Engineer: The target is an XRE-family helix-turn-helix domain from a DNA-binding transcriptional regulator of Romboutsia, and the binder is a nanobody.

Target sequence: MTKELRKLRTDFDYTQSDLAELLGLKQTSSYSRKENGKVAFSIEEVKKLKQIFKLSTEDVVKIFLN

Starting nanobody, numbered sequentially: QVQLQESGGGLVQAGGSLRLSCKASGISLSSYFTTWYRQAPGKERELVALILKDGDKQTVDSVKGRFTISRDNVQNTVYLEMNNLKPEDTAVYYCNARLGPDGEQYWGQGTQVTVSS

In silico complex, binder last:
């Protein structure tokens, strides 16, 4: 999850700050902890990331459930 | 030599509309990640909407359905169309252009939007 998500974010040219703001997180560190696998993403956050990164359902399973 | 200039701000009644423009010189916005931010008095600057190099767009939930970002590559201008404005949207709006996550970025000077009830 962590390496795949980081590559995906950088391929789209997003900063962690961009994604924190798009997910409604108050601080970039909150997103960073989730991207590094220290805190889980919520279901609503995963839905937003699916839209943001244009992910298929299969991609979501591969990235977030593996 | 790079300049971003915002325009289109002003005073508007709640429920009204404004269209902000961010015109660039010295760079081509089609090669940049362009973002509208806003900052209300006493608050931190917050992201409002962004447009990727390929034209994909994202907006924050608080303005989704009301604000639309777009880019005109011929005019080298990024727009923020704001509809159904609320007093909570009162802020200085800034345009930012960034080459990549760690790339050089440029800021405009901002344009004031004031929404009265």
């Amino acid at each position: 999850m962590t390496k795949e998500l980081r590559k995906l974010r950088t391929d789209f040219d997003y900063t962690q700050s961009d994604l924190a703001e798009l997910l409604g997180l108050k601080q970039t560190s909150s997103y960073s902890r989730k991207e590094n696998g220290k805190v889980a993403f919520s279901i609503e956050e995963v839905k937003k990331l699916k839209q943001i990164f244009k992910l298929s359902t299969e991609d979501v399973v591969k990235i977030f459930l593996n | 030599q790079v300049q971003l200039q915002e325009s289109g701000g002003g005073l508007v009644q709640a429920g009204g509309s404004l269209r902000l423009s961010c015109k660039a010189s010295g760079i081509s916005l089609s090669s940049y990640f362009t973002t509208w931010y806003r900052q209300a008095p006493g608050k931190e600057r917050e992201l409002v909407a962004l447009i990727l190099k390929d034209g994909d767009k994202q907006t924050v939930d608080s303005v989704k359905g009301r604000f639309t970002i777009s880019r005109d590559n011929v005019q080298n201008t990024v727009y923020l169309e704001m509809n159904n404005l609320k007093p909570e949207d009162t802020a200085v709006y800034y345009c930012n252009a960034r080459l990549g996550p760690d790339g050089e970025q440029y800021w405009g000077q901002g344009t004031q939007v004031t929404v009265s009830s």

What does the site look like?

Analyst: The target offers a loop carrying Asp13 and Tyr14, flanked by helical residues including Phe12, Asp18, Glu21 and Leu22. Its Lys48, Gln51, Ile52 and Lys54 form another stretch. The binder engages through all three CDRs, plus framework Leu47 against the target's Glu21 and framework Asp61 paired with its Lys48. All structures and binding outcomes here come from computation, not measurement.

Engineer: The first step is L52N+D56N+K57T, in CDR2. What happens?

Analyst: Predicted affinity increases. The binder's Asn56 hydrogen-bonds to the target's Lys54, replacing a salt bridge. Leu52 lay against target Tyr14, whereas Asn52 only grazes Phe12, and position 57 has no steady contact either way. These contacts don't explain the gain, and no single swap can take the credit. All three carry forward in the incumbent, the best design so far.

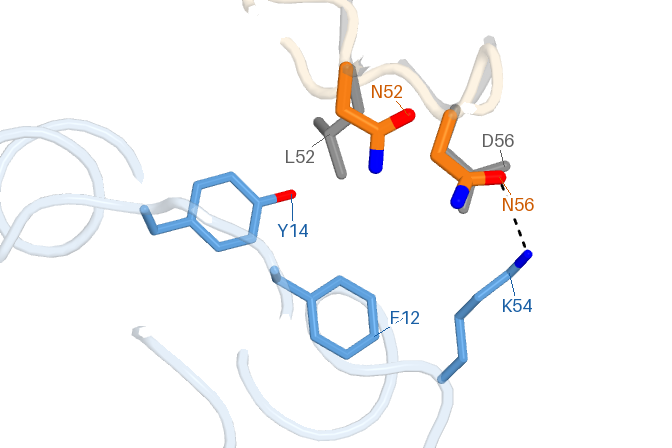
D56N and L52N near target Phe12, Tyr14 and Lys54, with old side chains gray, new ones orange and target residues blue. Only one of the repeated predictions is pictured each time, with dashes for its possible hydrogen bonds; the discussion ignores those that don't recur across predictions.

Engineer: What about L50D+R98S?

Analyst: That is predicted to diminish binding sharply, and the complex can't be modelled reliably. In the incumbent, CDR2's Leu50 rests against target Tyr14, while CDR3's Arg98 forms a salt bridge with Asp18 and a hydrogen bond to the Asp13 backbone. Trading a hydrophobic contact for an acid and removing a positive charge probably suits this acidic patch poorly.

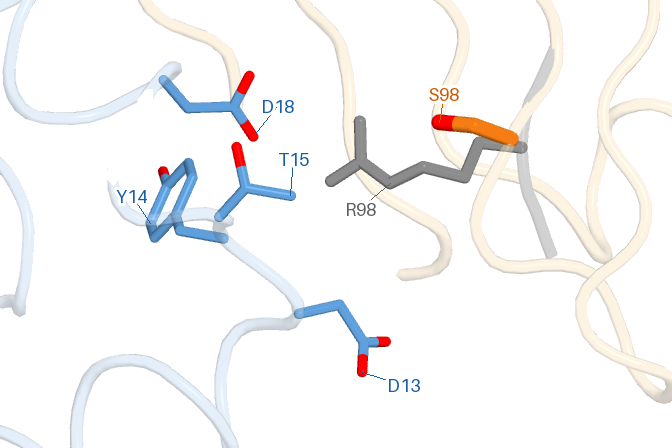
R98S laid onto the earlier design's pose, beside target Asp13, Tyr14, Thr15 and Asp18.

Engineer: And L50H alone?

Analyst: Predicted affinity decreases. His50 keeps the contact with target Tyr14, adds a hydrogen bond to it and reaches Leu22, which the binder's Leu47 now touches too. Extra contacts don't guarantee improvement; burying a polar ring may cost more than it returns. Leu50 stays.

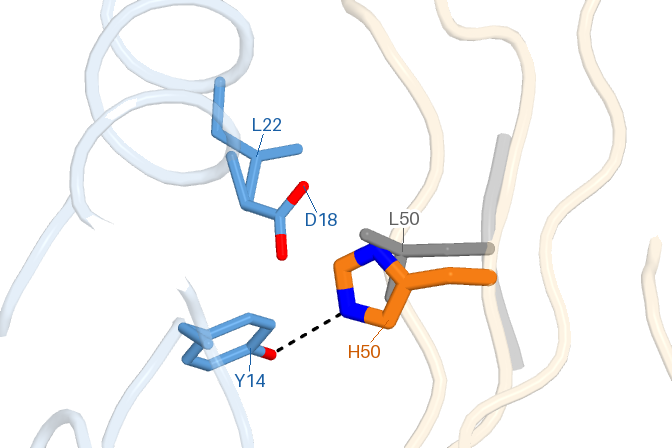
L50H with target Tyr14, Asp18 and Leu22.

Engineer: How does N56Y+P101T fare?

Analyst: The pair is predicted to be beneficial and joins the incumbent. Tyr56 keeps the hydrogen bond to target Lys54 and also lies against it, as an aromatic ring can along a lysine's hydrocarbon stem. In CDR3, Thr101 touches target Asp13 as proline did. The added packing is a plausible cause, but the swaps aren't separated.

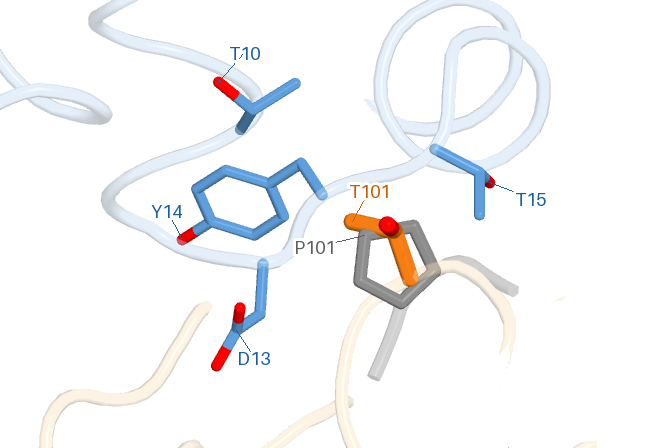
P101T near target Thr10, Asp13, Tyr14 and Thr15.

Engineer: What does Q58S do in CDR2?

Analyst: It is predicted to be strongly deleterious. The binder's Gln58 sits against target Leu22 and Ile52 and hydrogen-bonds to Gln51. Serine keeps Leu22 and bonds to Tyr14, but loses the other two, probably because it is too short. New contacts from binder Leu50 to Asp18 and Lys64 to Gln51 don't compensate.

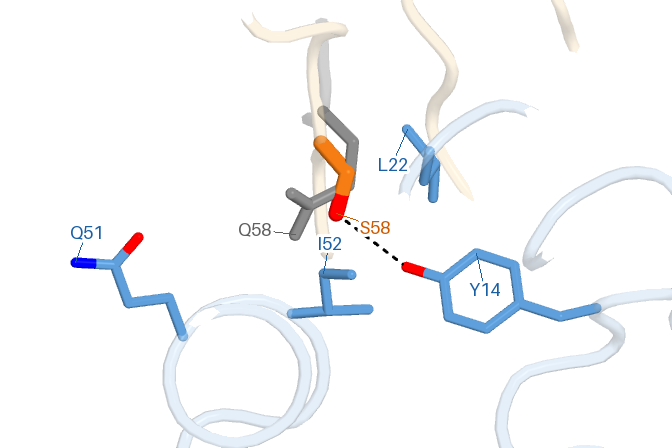
Q58S among target Tyr14, Leu22, Gln51 and Ile52.

Engineer: And F33R, in CDR1?

Analyst: That swap is predicted to be neutral. Phe33 lies against target Asp13 and Tyr14; arginine keeps Asp13, gives up Tyr14 and forms a salt bridge with Asp18. Despite small gains elsewhere, the binder's Arg98 loses its links to Asp18 and the Asp13 backbone, so one arginine seems merely to displace the other. The incumbent stands.

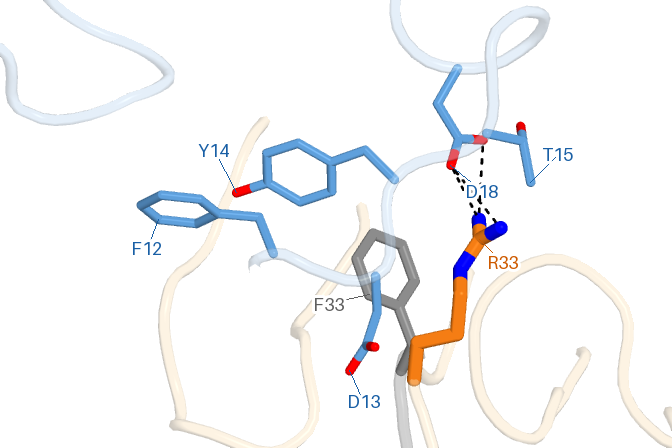
F33R beside target Phe12, Asp13, Tyr14, Thr15 and Asp18.

Engineer: What about Q58R?

Analyst: Predicted affinity decreases steeply, and no dependable binding arrangement emerges. Glutamine fits against the target's hydrophobic Leu22 and Ile52, where a longer, charged side chain may be hard to accommodate.

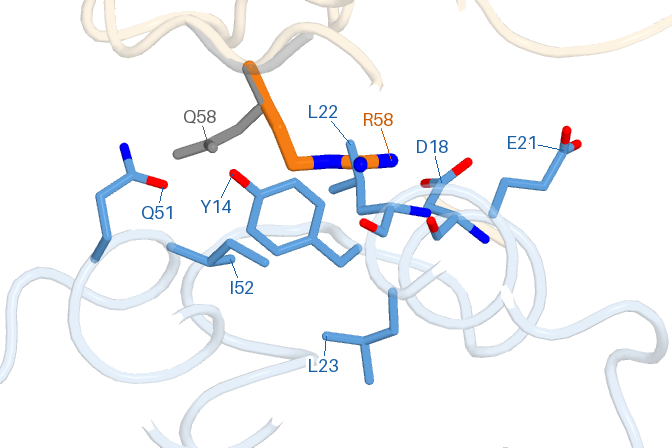
Q58R laid onto the earlier design's pose, with target Tyr14, Leu22, Gln51 and Ile52 among the surrounding residues.

Engineer: And Q58P?

Analyst: Proline is predicted to diminish binding greatly. It touches target Tyr14 and Leu22 but loses Ile52, and its side chain cannot hydrogen-bond. The binder's Lys64 picks up Gln51, as it does with serine, again without rescue. Proline may also strain the backbone.

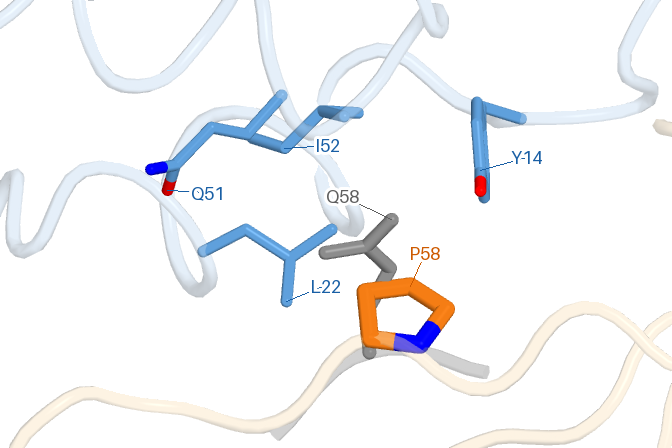
Q58P with target Tyr14, Leu22, Gln51 and Ile52.

Engineer: What comes of Q58I+T101H?

Analyst: A large decrease in predicted affinity, with the binder's placement left uncertain. Isoleucine cannot make glutamine's side-chain hydrogen bond, and histidine puts a bulkier group where Thr101 meets target Asp13. Either could be responsible, and neither is kept.

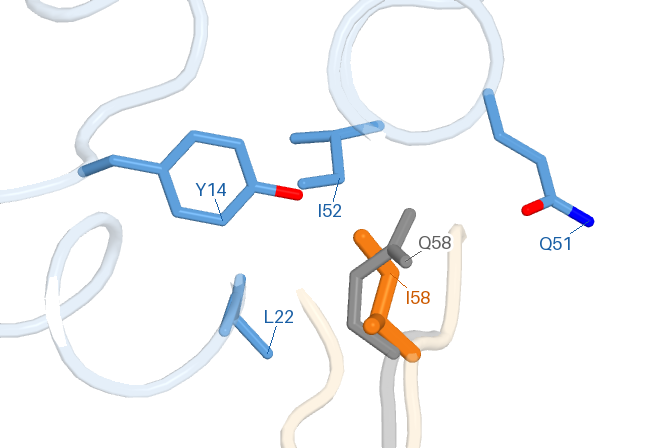
Q58I near target Tyr14, Leu22, Gln51 and Ile52.

Engineer: How about F33M+R98F?

Analyst: Together they are predicted to be highly deleterious, and there is no trustworthy complex to inspect. Phenylalanine can supply neither Arg98's salt bridge to target Asp18 nor its hydrogen bond to the Asp13 backbone. That is a likely cause, though methionine's effect beside Asp13 and Tyr14 isn't isolated.

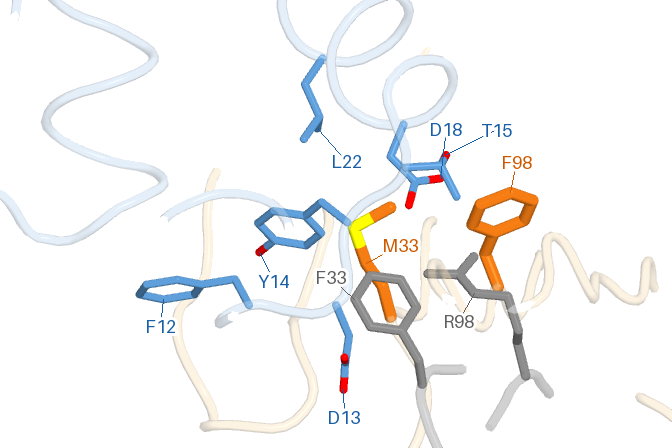
F33M and R98F around target Phe12, Asp13, Tyr14 and Asp18.

Engineer: What does F33L do?

Analyst: It is predicted to boost binding substantially and enters the incumbent. Leu33 touches the same target residues as phenylalanine, Asp13 and Tyr14, and the new contacts appear elsewhere. Binder Leu50 reaches Asp18, Asn52 hydrogen-bonds to the Phe12 backbone, and Thr101 meets Thr10. A smaller hydrophobic side chain may let the surfaces settle together while preserving Arg98's interactions.

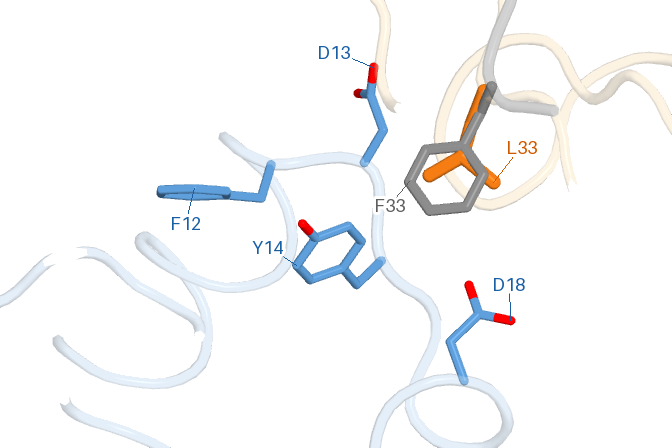
F33L beside target Phe12, Asp13, Tyr14 and Asp18.

Engineer: And T101V?

Analyst: Predicted affinity is essentially unchanged. Valine, similar in shape to threonine, keeps the contacts with target Thr10 and Asp13 and adds Thr15. That suggests the hydroxyl contributes little. The incumbent keeps Thr101.

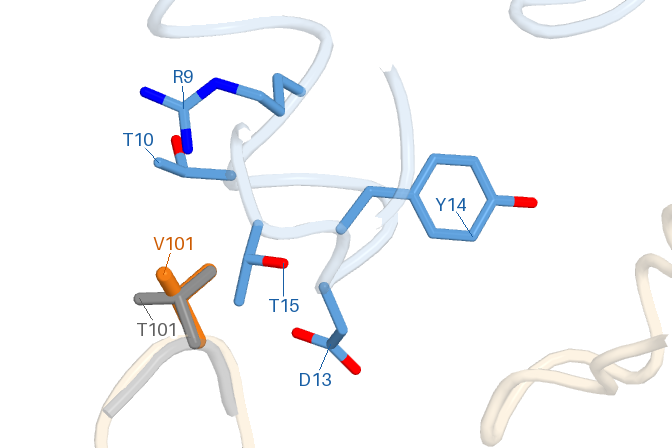
T101V near target Arg9, Thr10, Asp13, Tyr14 and Thr15.

Engineer: What about L33A+Y56R+T59S?

Analyst: This step is predicted to diminish binding severely. Ala33 loses target Tyr14 and hardly reaches Asp13. Tyr56 lay against target Phe12 and Lys54, but arginine keeps only Phe12, perhaps repelled by the lysine. Position 59 just brushes Leu22 either way, and binder Gln58 gains a hydrogen bond to Tyr14. Lost packing at 33 and 56 is the likely cost, in unknown shares.

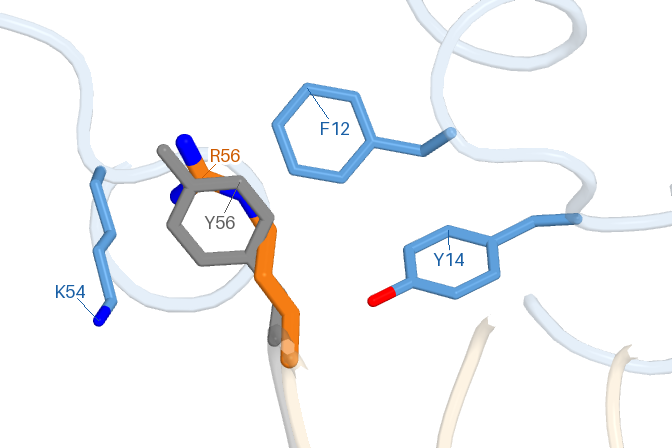
Y56R with target Phe12, Tyr14 and Lys54.

Engineer: How does R98D+G100M go, in CDR3?

Analyst: Predicted affinity decreases drastically, and the modelled placement is unreliable. Aspartate puts a negative charge where arginine paired with target Asp18, which should be repulsive. Methionine adds bulk where Gly100 skimmed target Asp13, so crowding may contribute too.

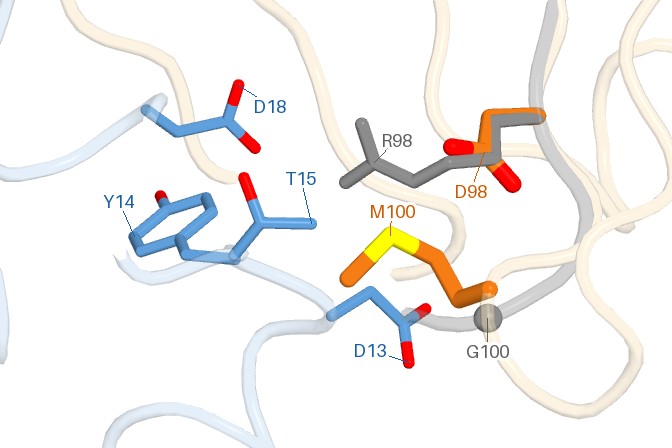
R98D and G100M laid onto the earlier design's pose, by target Asp13, Tyr14, Thr15 and Asp18.

Engineer: And L33M+L50G+R98V?

Analyst: The combination is predicted to be very deleterious, with no credible bound structure. Glycine removes the side chain that lay against target Tyr14 and Asp18, valine removes the salt bridge partner for Asp18, and methionine alters the fit beside Asp13 and Tyr14. The blame can't be divided.

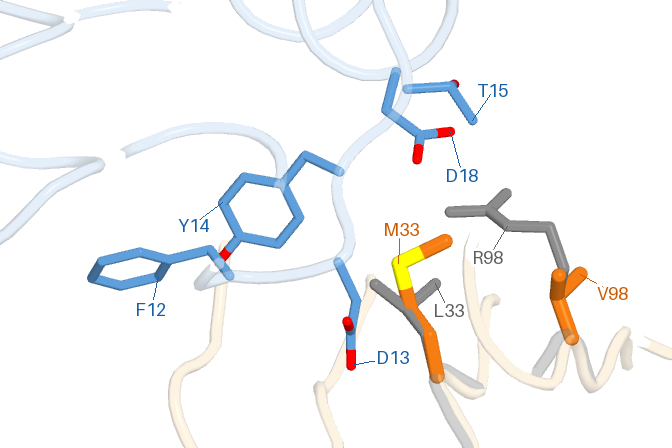
L33M and R98V near target Phe12, Asp13, Tyr14, Thr15 and Asp18.

Engineer: What happens with L33Y+N52T+K53Y?

Analyst: They are predicted to diminish binding, and the nanobody shifts position. Tyr33 leaves target Asp13 and Tyr14 for Phe12, Lys54 and the Phe53 backbone. Thr52 and Tyr53 also touch Lys54, giving up the Phe12 backbone bond and the Asp13 salt bridge, respectively. Binder Tyr37 gains Asp18, but Leu47 loses Glu21, Leu50 loses Tyr14, and Glu46 comes near the like-charged Glu21. The new arrangement seems a poorer match, so the incumbent holds.

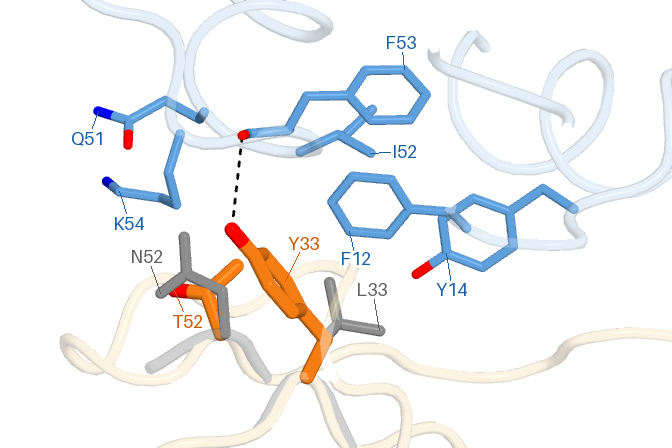
L33Y and N52T, with the old binder laid onto the new pose, near target Phe12, Tyr14, Phe53 and Lys54.

Engineer: What about Q58N?

Analyst: This swap is predicted to boost binding and carries forward. In the current incumbent, Gln58 touches target Leu22 and Ile52 and hydrogen-bonds to the Ile52 backbone. Asparagine keeps all that and adds a hydrogen bond to Tyr14, while binder Leu50 gains Leu22 and the Thr57 backbone bonds to Lys54. Serine also bonds to Tyr14 but loses Ile52, so the advantage probably lies in a short amide reaching both.

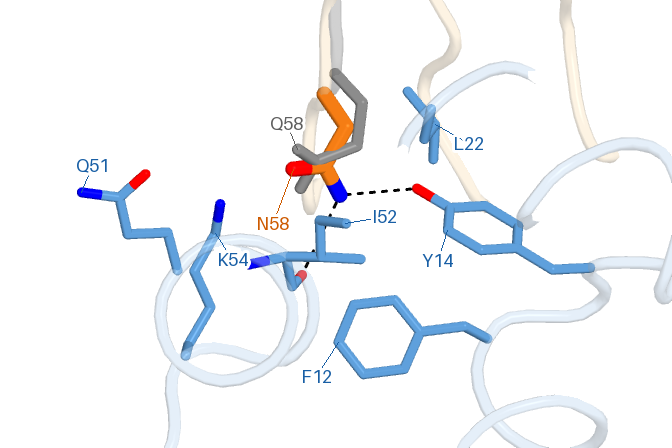
Q58N among target Phe12, Tyr14, Leu22, Gln51, Ile52 and Lys54.

Engineer: And T59P?

Analyst: It is predicted to be neutral. Both residues make only glancing contact with target Leu22, so there seems little to gain or lose. Thr59 stays.

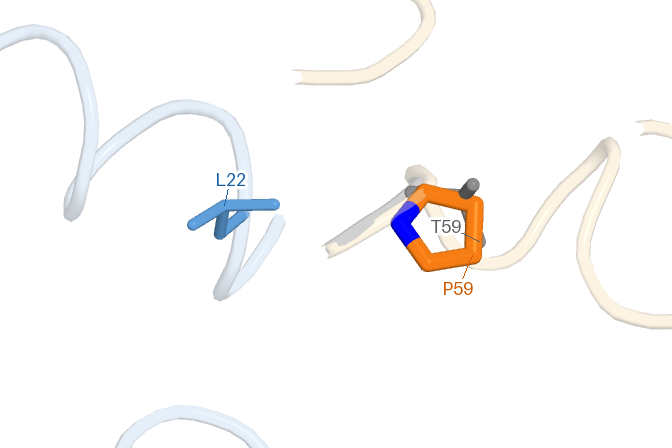
T59P beside target Leu22.

Engineer: Which design comes out best overall?

Analyst: The one carrying F33L+L52N+D56Y+K57T+Q58N+P101T relative to the start. Its predicted binding is far better, and its interface is modelled with confidence.

Final sequence: QVQLQESGGGLVQAGGSLRLSCKASGISLSSYLTTWYRQAPGKERELVALINKDGYTNTVDSVKGRFTISRDNVQNTVYLEMNNLKPEDTAVYYCNARLGTDGEQYWGQGTQVTVSS

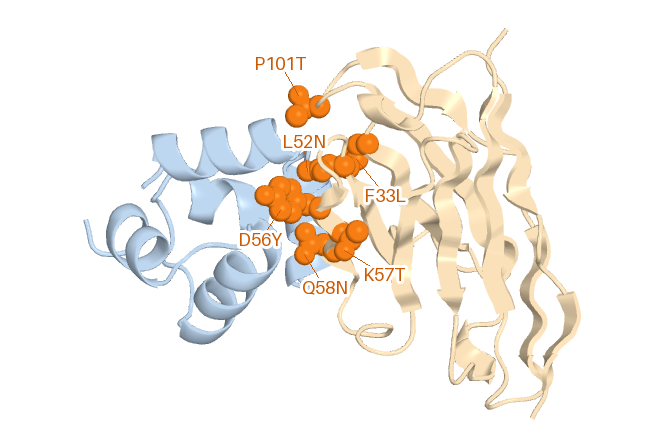
The whole final complex, with the target pale blue, the binder pale orange and side chains that differ from the start as orange spheres.

Engineer: So what does this target want from a binder?

Analyst: The predictions favor compact hydrophobic side chains around its Tyr14, namely leucines at binder positions 33 and 50. At 58 they favor a neutral amide, preferably asparagine, bridging target Tyr14 and Ile52 while touching Leu22.

They also favor positive charge facing the acidic patch: binder Arg98 with Asp18 and Lys53 with Asp13. Every replacement of Arg98 fares far worse, though always alongside other swaps. Binder Tyr56 against target Phe12 and Lys54, and Asn52 at the Phe12 backbone, look useful but are never changed alone. Framework Leu47, Asp61 and Lys64 complete the interface with target Glu21, Lys48 and Gln51, respectively. There is some latitude at 101, for threonine or valine, and at 59, for threonine or proline.

The predictions argue against serine, proline or arginine at 58, histidine at 50, and combinations that strip away packing on the Tyr14 side or leave Asp18 without a positive partner.